# Mutational analysis of a minibinder against an ABM domain-containing protein

The target is an ABM domain-containing protein from Actinomycetota.

Target sequence: MHTSVRKYKVDPEQMEELIRRVDETFAPRVEAMPGFVAYELLDCGYGIVLTITTCHDREAAERSVELAADFVGRELEGIEIERVEATIGEVAVSRALAEMLEPTRA

Starting minibinder sequence: GSLLEELIEAAYEFFAAYLKGEVSEEPAEDFKELWKASGLSAEEAFKLLKEDFEKLVKTNPKYKEEDTDSFLRFVSYLLKKFR

Predicted complex (target, then binder):
């Protein structure tokens, strides 16, 4: 398995709208991608965002990065957002509980 | 004066961290404490920070004029968040 970690800066006042568009549009798209395993968007505060996408192999992880770039370029018009880092790594240790599948956001 | 200069410096250091994609709790605490000590409302603080920053970009190379709009949006966000 391979994980893509991407960091963005977004206008902090547009964070809630960004999250809404990701949850409604991007998350279903990446979930439907062949080789998909998991996706998380982290609101790190103050307009800093991390996204974590895990896929079965490196090629799928690379495609997920392209899918995200297309989403940002086409679906986030009017949102001030910039990708500041992107890294893909092989998953060497993994653990998860079923709670990861339950949304905790109110 | 000196308190306002400290407040704008704290805000700009926090903004500089944001531009780098860094999460910085220390500048956030510094800004909150300095704003509280100033006794200014959010509206007063924004007005004074805007006026002072617009002067500083002309005289101090630490503060970049090209940052003015994004910095002031960031300041507005901080004043709402920590109100």

All structures and outcomes here are predictions, and none rests on a measurement.

## 1. Y18D and E22F

Introducing Y18D and E22F into the starting binder, the first incumbent, gives a large decline in predicted binding. Binder Y18, in helix 1, lies against target K9, V10, P12, G47 and I48 and hydrogen-bonds to the V10 backbone, whereas binder loop residue E22 only grazes target I48. The mutant cannot be placed reliably on the target. Exchanging a broad ring for a short, charged side chain is the likelier cause, although the pair does not isolate it. Neither mutation is kept.

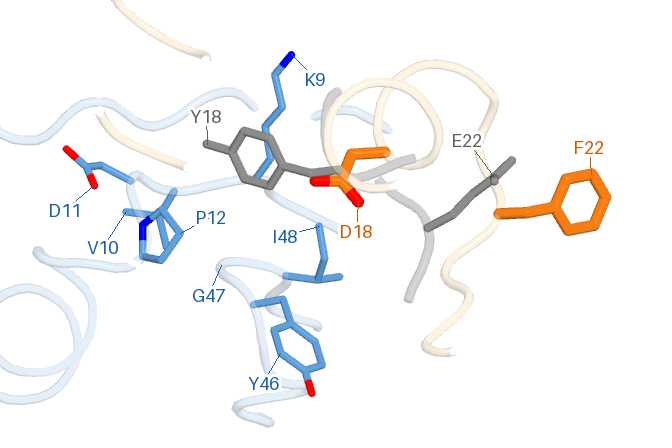
Y18D and E22F are overlaid on the earlier pose near target K9, V10, P12 and I48, with old side chains gray, new ones orange and target residues blue. Only one of the repeated predictions is pictured each time, with dashes for its possible hydrogen bonds; only those that persist from model to model count as bonds in the text.

## 2. L19N and R73H

Against the incumbent, the mutant with L19N and R73H likely wins on predicted binding. Binder L19 hydrogen-bonds to target K9 through its backbone, while N19 does so through its side chain. In binder helix 4, H73 replaces the salt bridge from R73 to target D11 with a hydrogen bond and packing. Compact polar groups may suit these charged strand and loop residues, but the contribution of each is unresolved. Both mutations are carried forward.

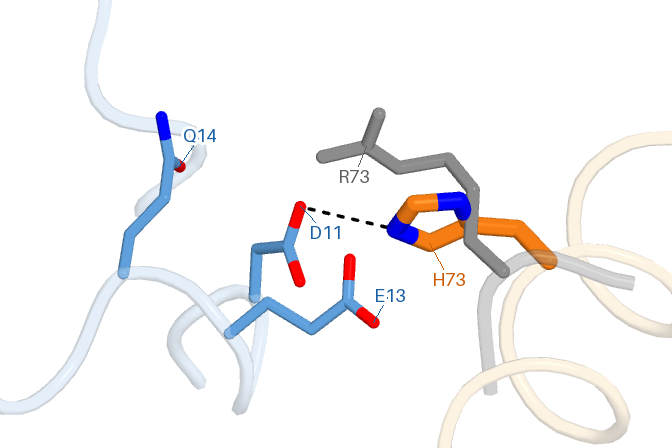
R73H is shown with target D11, E13 and Q14.

## 3. F14Y and V23I

The predicted change in binding for F14Y with V23I is a large decrease. In the incumbent, helix 1 residue F14 rests on target Y46, and loop residue V23 meets target C44, Y46 and I48. No dependable complex emerges for the mutant. The additions are only a hydroxyl and a methyl group, which suggests that at least one site is sensitive to polarity or bulk. The incumbent stands.

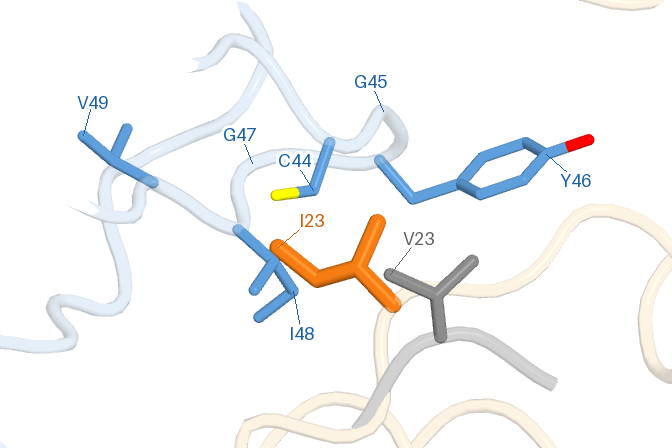
V23I is overlaid on the earlier pose beside target C44, Y46 and I48.

## 4. Y18F and A28G

Should Y18F and A28G be made, recognition of the target is expected to deteriorate sharply. Phenylalanine keeps the ring of binder Y18 but lacks the hydroxyl that bonds to the backbone of target V10. Binder A28 only brushes target Y46, yet glycine could destabilize helix 2. Either effect might explain why the binding mode becomes uncertain, and both mutations are dropped.

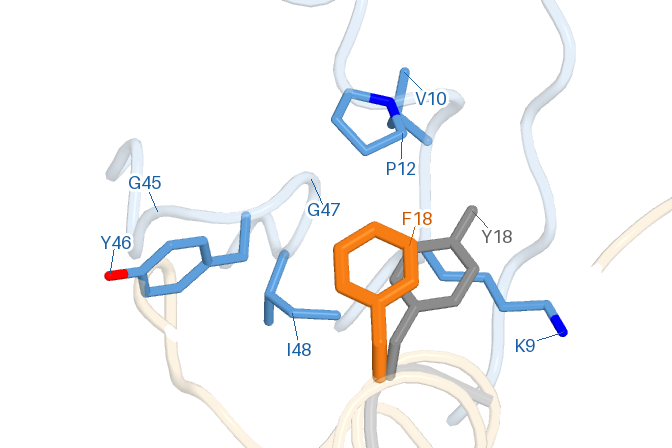
Y18F is overlaid on the earlier pose among target K9, V10, P12, G47 and I48.

## 5. E22L and E25D

For E22L with E25D, predicted binding to the target is lower. Binder position 22 grazes target I48 before and after, and position 25, in helix 2, stays in equally marginal contact with target Y46. These contacts do not explain the loss. The incumbent retains both glutamates.

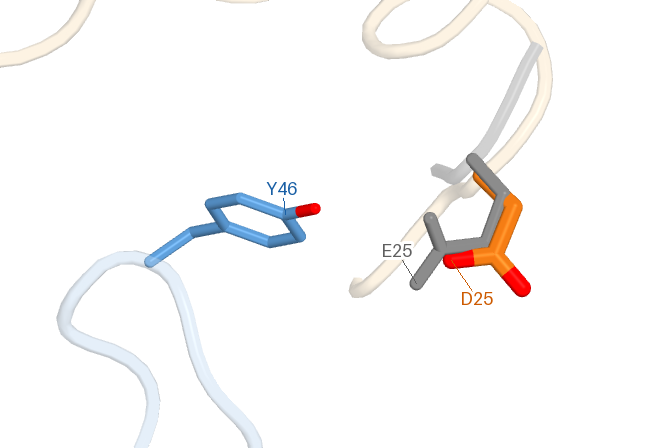
E25D is shown beside target Y46.

## 6. Y77E and F82Y

Introducing Y77E and F82Y into helix 4 produces a steep decline in modelled binding. Binder Y77 spans target P12, E13 and Y46, and binder F82 also leans on Y46. The mutant has no well-defined placement. Glutamate removes an aromatic surface and could bring a negative charge close to target E13, though the new hydroxyl at binder position 82 may also matter. The pair is discarded.

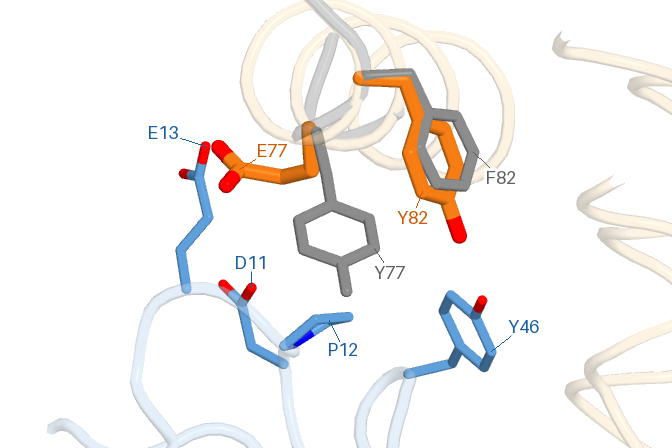
Y77E and F82Y are overlaid on the earlier pose with target D11, P12, E13 and Y46.

## 7. F14A and E25G

Against the incumbent, F14A with E25G is predicted to lose heavily on binding. Binder F14 packs against target Y46, which binder E25 only skims, and the mutant's contacts cannot be assigned with confidence. Alanine strips away hydrophobic bulk and glycine favors helices poorly, so the damage may involve the binder's own fold. Neither mutation is retained.

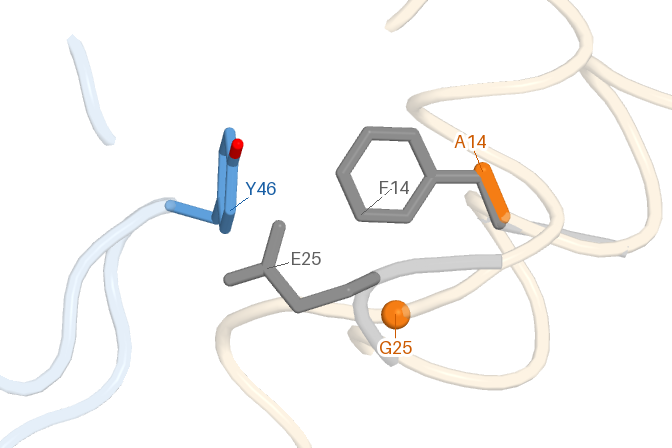
F14A and E25G are overlaid on the earlier pose near target Y46.

## 8. A28I and Y77F

For A28I with Y77F, the computed change in binding is essentially none. Binder F77 preserves the packing of Y77 against target P12, E13 and Y46. Binder I28 engages target Y46 more fully than alanine does, and binder L78 gains contact with the same ring, but binder V23 loses target C44. The ring at position 77 appears sufficient without its hydroxyl here, although opposing effects could cancel. The incumbent is unchanged.

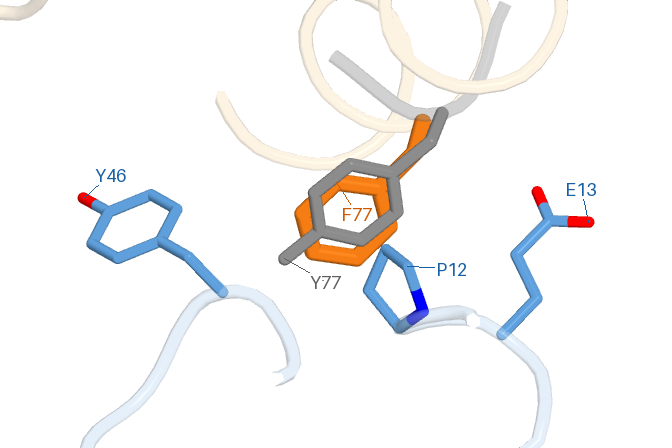
Y77F is shown with target P12, E13 and Y46.

## 9. N19Y and E25I

If N19Y and E25I are made, modelled recognition of the target deteriorates greatly. Binder N19 hydrogen-bonds to target K9, while binder E25 sits at the fringe of target Y46. The mutant yields no trustworthy arrangement. Tyrosine may be too large to reproduce the asparagine's bond, and β-branched isoleucine may suit helix 2 poorly. Both are set aside.

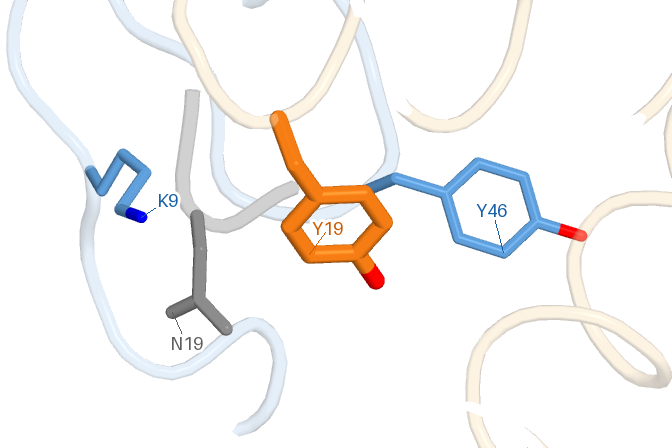
N19Y is shown with target K9 and Y46.

## 10. A28W and Y77I

For A28W with Y77I, computed binding is far lower. Tryptophan puts a bulky ring where binder A28 lightly meets target Y46, and isoleucine removes the flat face that binder Y77 offers to target P12, E13 and Y46. Crowding and lost aromatic packing are both plausible, but the complex is too uncertain to distinguish them. The incumbent remains.

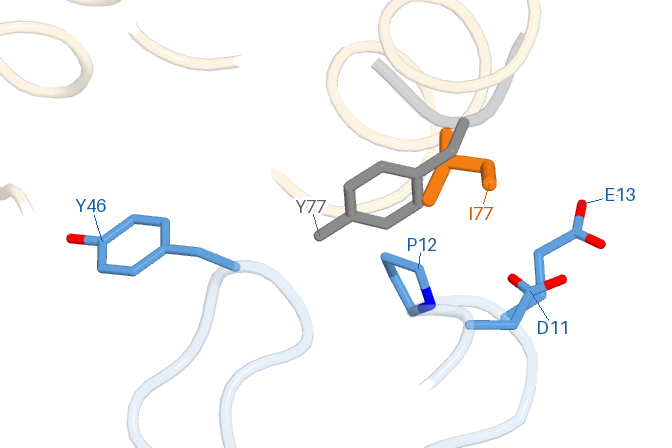
Y77I is shown with target D11, P12, E13 and Y46.

## 11. Y77R and F82M

Introducing Y77R and F82M brings a large decline in expected binding. Both original binder rings pack against target Y46, and Y77 also covers target P12 and E13. Arginine could in principle pair with E13, but no reliable complex supports this. Flexible side chains seem a poor substitute for at least one of these rings, and neither is adopted.

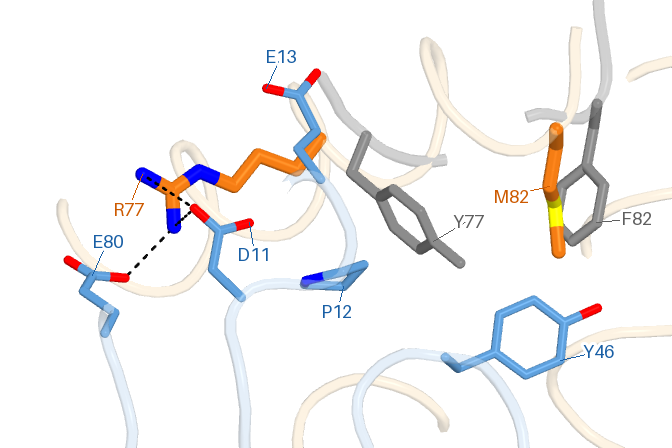
Y77R and F82M are shown with target D11, P12, E13, Y46 and E80.

## 12. F14I and F74M

Against the incumbent, F14I with F74M likely wins on modelled binding. Binder I14 keeps only a trace of the contact between F14 and target Y46, while M74, in helix 4, packs against target P12 as F74 does.

Elsewhere in the binder, N19 adds a backbone hydrogen bond to target K9, A28 settles against target Y46, and Y77 gains a hydrogen bond to the Y46 backbone. Packing is lost between binder Y77 and target E13, and between binder F82 and target Y46. The smaller hydrophobic side chains may let the binder seat differently around the target's loops, though neither can be credited alone. Both enter the incumbent.

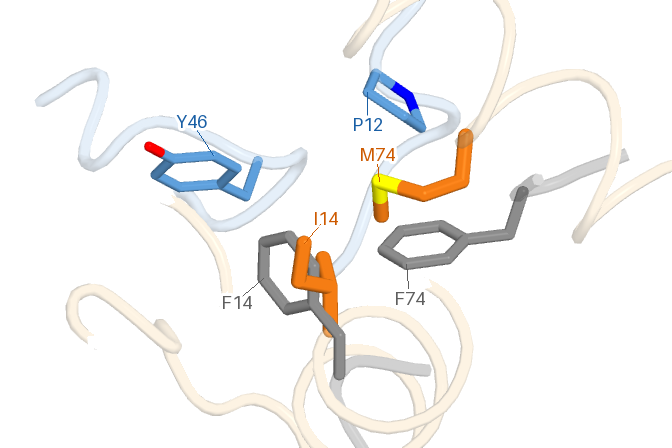
F74M and F14I are shown with target P12 and Y46.

## 13. N19Q and L78Y

The modelled change in binding for N19Q with L78Y is a large decrease. Binder N19 now bonds to target K9 through both backbone and side chain, and binder L78, in helix 4, rests on target Y46. The mutant's position on the target is unresolved. Glutamine's extra methylene could misplace the amide, or tyrosine could crowd target Y46. Neither mutation goes forward.

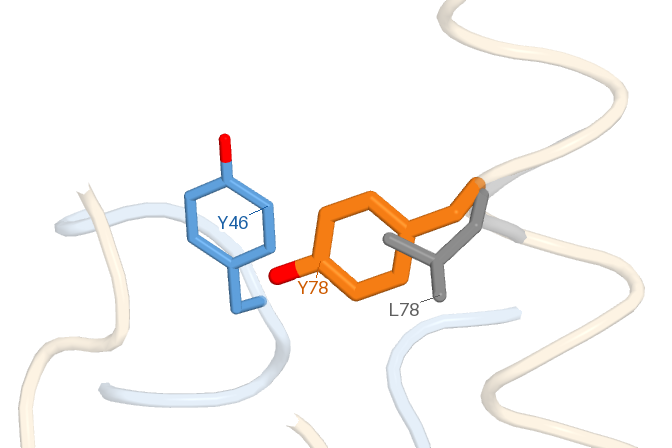
L78Y is overlaid on the earlier pose beside target Y46.

## 14. L78A and K81E

Should L78A and K81E be made, recognition is predicted to deteriorate severely. Binder L78 and K81 both pack against target Y46 from helix 4, whereas A78 and E81 scarcely reach it. Binder I14 and F82 gain packing on that ring without making up the loss. Target Y46 probably benefits from the longer aliphatic surfaces of leucine and lysine, although the charge reversal may also contribute. The incumbent holds.

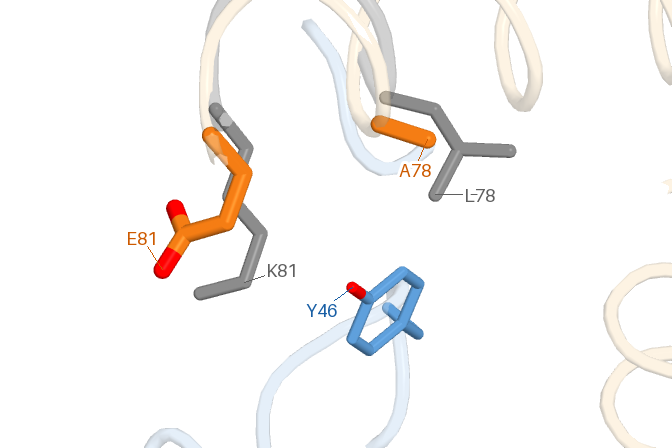
L78A and K81E are shown beside target Y46.

## 15. Y18W and K81R

For Y18W with K81R, expected binding is much lower, and the mutant has no convincing bound arrangement. Tryptophan is larger than binder Y18 and lacks the hydroxyl that reaches the backbone of target V10. Arginine keeps the charge of binder K81 but changes the shape offered to target Y46. A specific need for tyrosine at position 18 would fit this result and those with aspartate and phenylalanine, though each involves a second mutation. The pair is rejected.

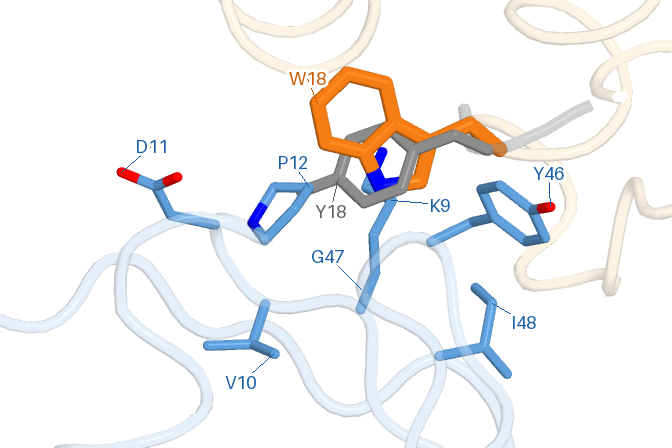
Y18W is shown among target K9, V10, P12, G47 and I48.

## 16. E25I and H73I

Introducing E25I and H73I leads to a large decline in computed binding. Binder H73 hydrogen-bonds to target D11 and packs against D11 and E13. I73 keeps the packing and extends it to target P12, but cannot form the bond. Binder position 25 loses its faint contact with target Y46, and binder S76 gains a hydrogen bond to target E13. Depriving target D11 of a polar partner may outweigh the added contacts, although E25I, also present in mutant 9, could be responsible. Neither is kept.

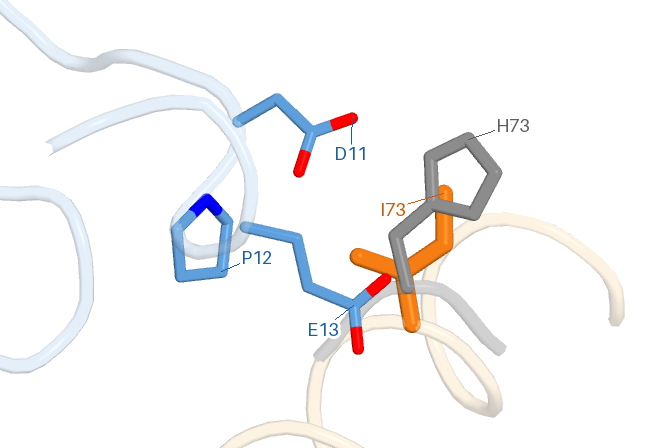
H73I is shown with target D11, P12 and E13.

## 17. V23M and H73Y

Against the incumbent, V23M with H73Y likely loses on predicted binding, and by a wide margin. Binder V23 fits against target C44, Y46 and I48, and binder H73 bonds to target D11. Both replacements are longer and may overfill their sites, but the mutant's placement is too doubtful to confirm this. The incumbent stays.

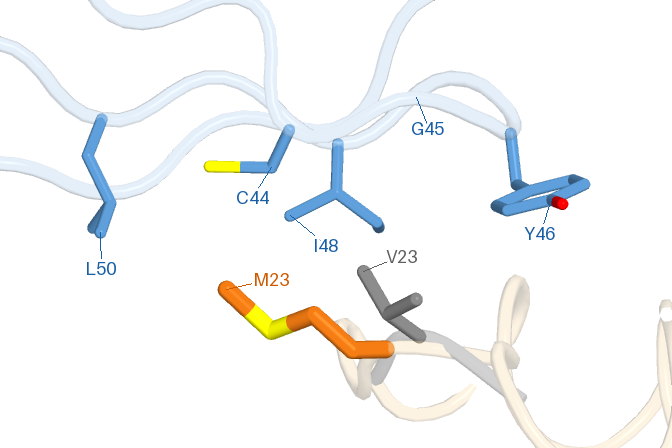
V23M is shown with target C44, G45, Y46, I48 and L50.

## 18. V23L and Y77H

The expected change in binding for V23L with Y77H is a large decrease. Binder L23 still meets target C44 and I48 but loses Y46. Binder H77 retains target P12, while giving up both the packing and the backbone hydrogen bond at target Y46. Weaker engagement of this target tyrosine from both positions is a plausible cause. Both mutations are discarded.

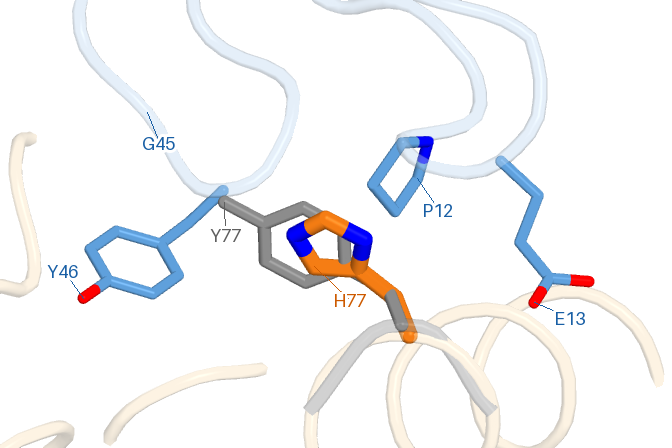
Y77H is shown with target P12, E13, G45 and Y46.

## 19. S24G and S76N

Should S24G and S76N be made, recognition of the target is predicted to improve. Binder loop position 24 has no persistent target contact as either serine or glycine. In helix 4, S76 only skims target E13, whereas the longer N76 packs against it. Asparagine may offer a better-placed polar surface, while glycine may relax the loop next to binder V23; their effects are not separated. Both are carried forward.

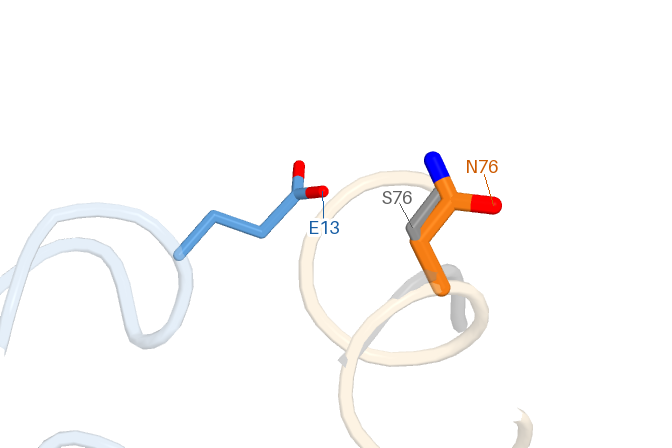
S76N is shown beside target E13.

## Final design and target preferences

The best design overall is mutant 19, which carries F14I, L19N, S24G, R73H, F74M and S76N. It is predicted to bind far better than the starting design, and its interface is modelled with confidence.

Final sequence: GSLLEELIEAAYEIFAAYNKGEVGEEPAEDFKELWKASGLSAEEAFKLLKEDFEKLVKTNPKYKEEDTDSFLHMVNYLLKKFR

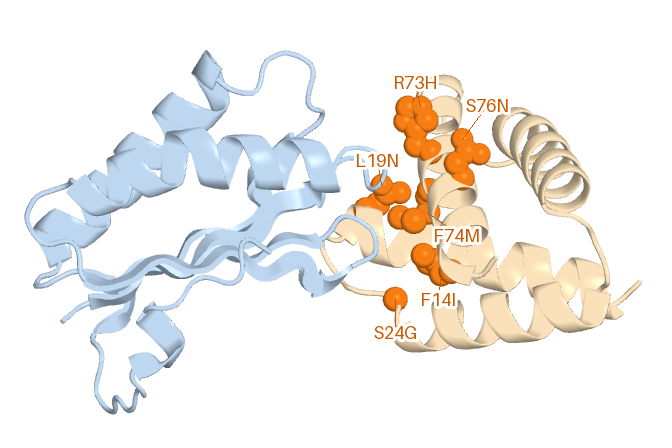
The whole final complex is shown with the target pale blue, the binder pale orange and side chains that differ from the start as orange spheres.

The predictions favor a binder that surrounds target Y46 with nonpolar surface, supplied here by V23, A28, M74, Y77, L78, K81 and F82. Binder Y77 also covers target P12 and bonds to the backbone of target Y46, and phenylalanine is its only tolerated substitute among those tried. Valine is preferred at binder position 23, and medium-sized hydrophobic residues suit positions 14 and 74.

Along target K7 to E13, the predictions favor packing combined with hydrogen bonds. Binder Y18 lies against target K9, V10, P12 and G47 and bonds to the V10 backbone, while the backbones of binder N19 and G21 bond to target K9 and K7, respectively. Compact polar side chains, binder H73 and N76, suit the acidic target residues D11 and E13.

Because every mutant carries a pair of mutations, preferences at single positions remain inferences. Within that limit, the predictions argue against replacing binder Y18, enlarging N19 or V23, shortening L78 and K81 together, removing the six-membered ring at position 77, or placing a nonpolar or bulky aromatic residue at position 73. They also favor retaining binder E25 and keeping glycine out of positions 25 and 28 in helix 2.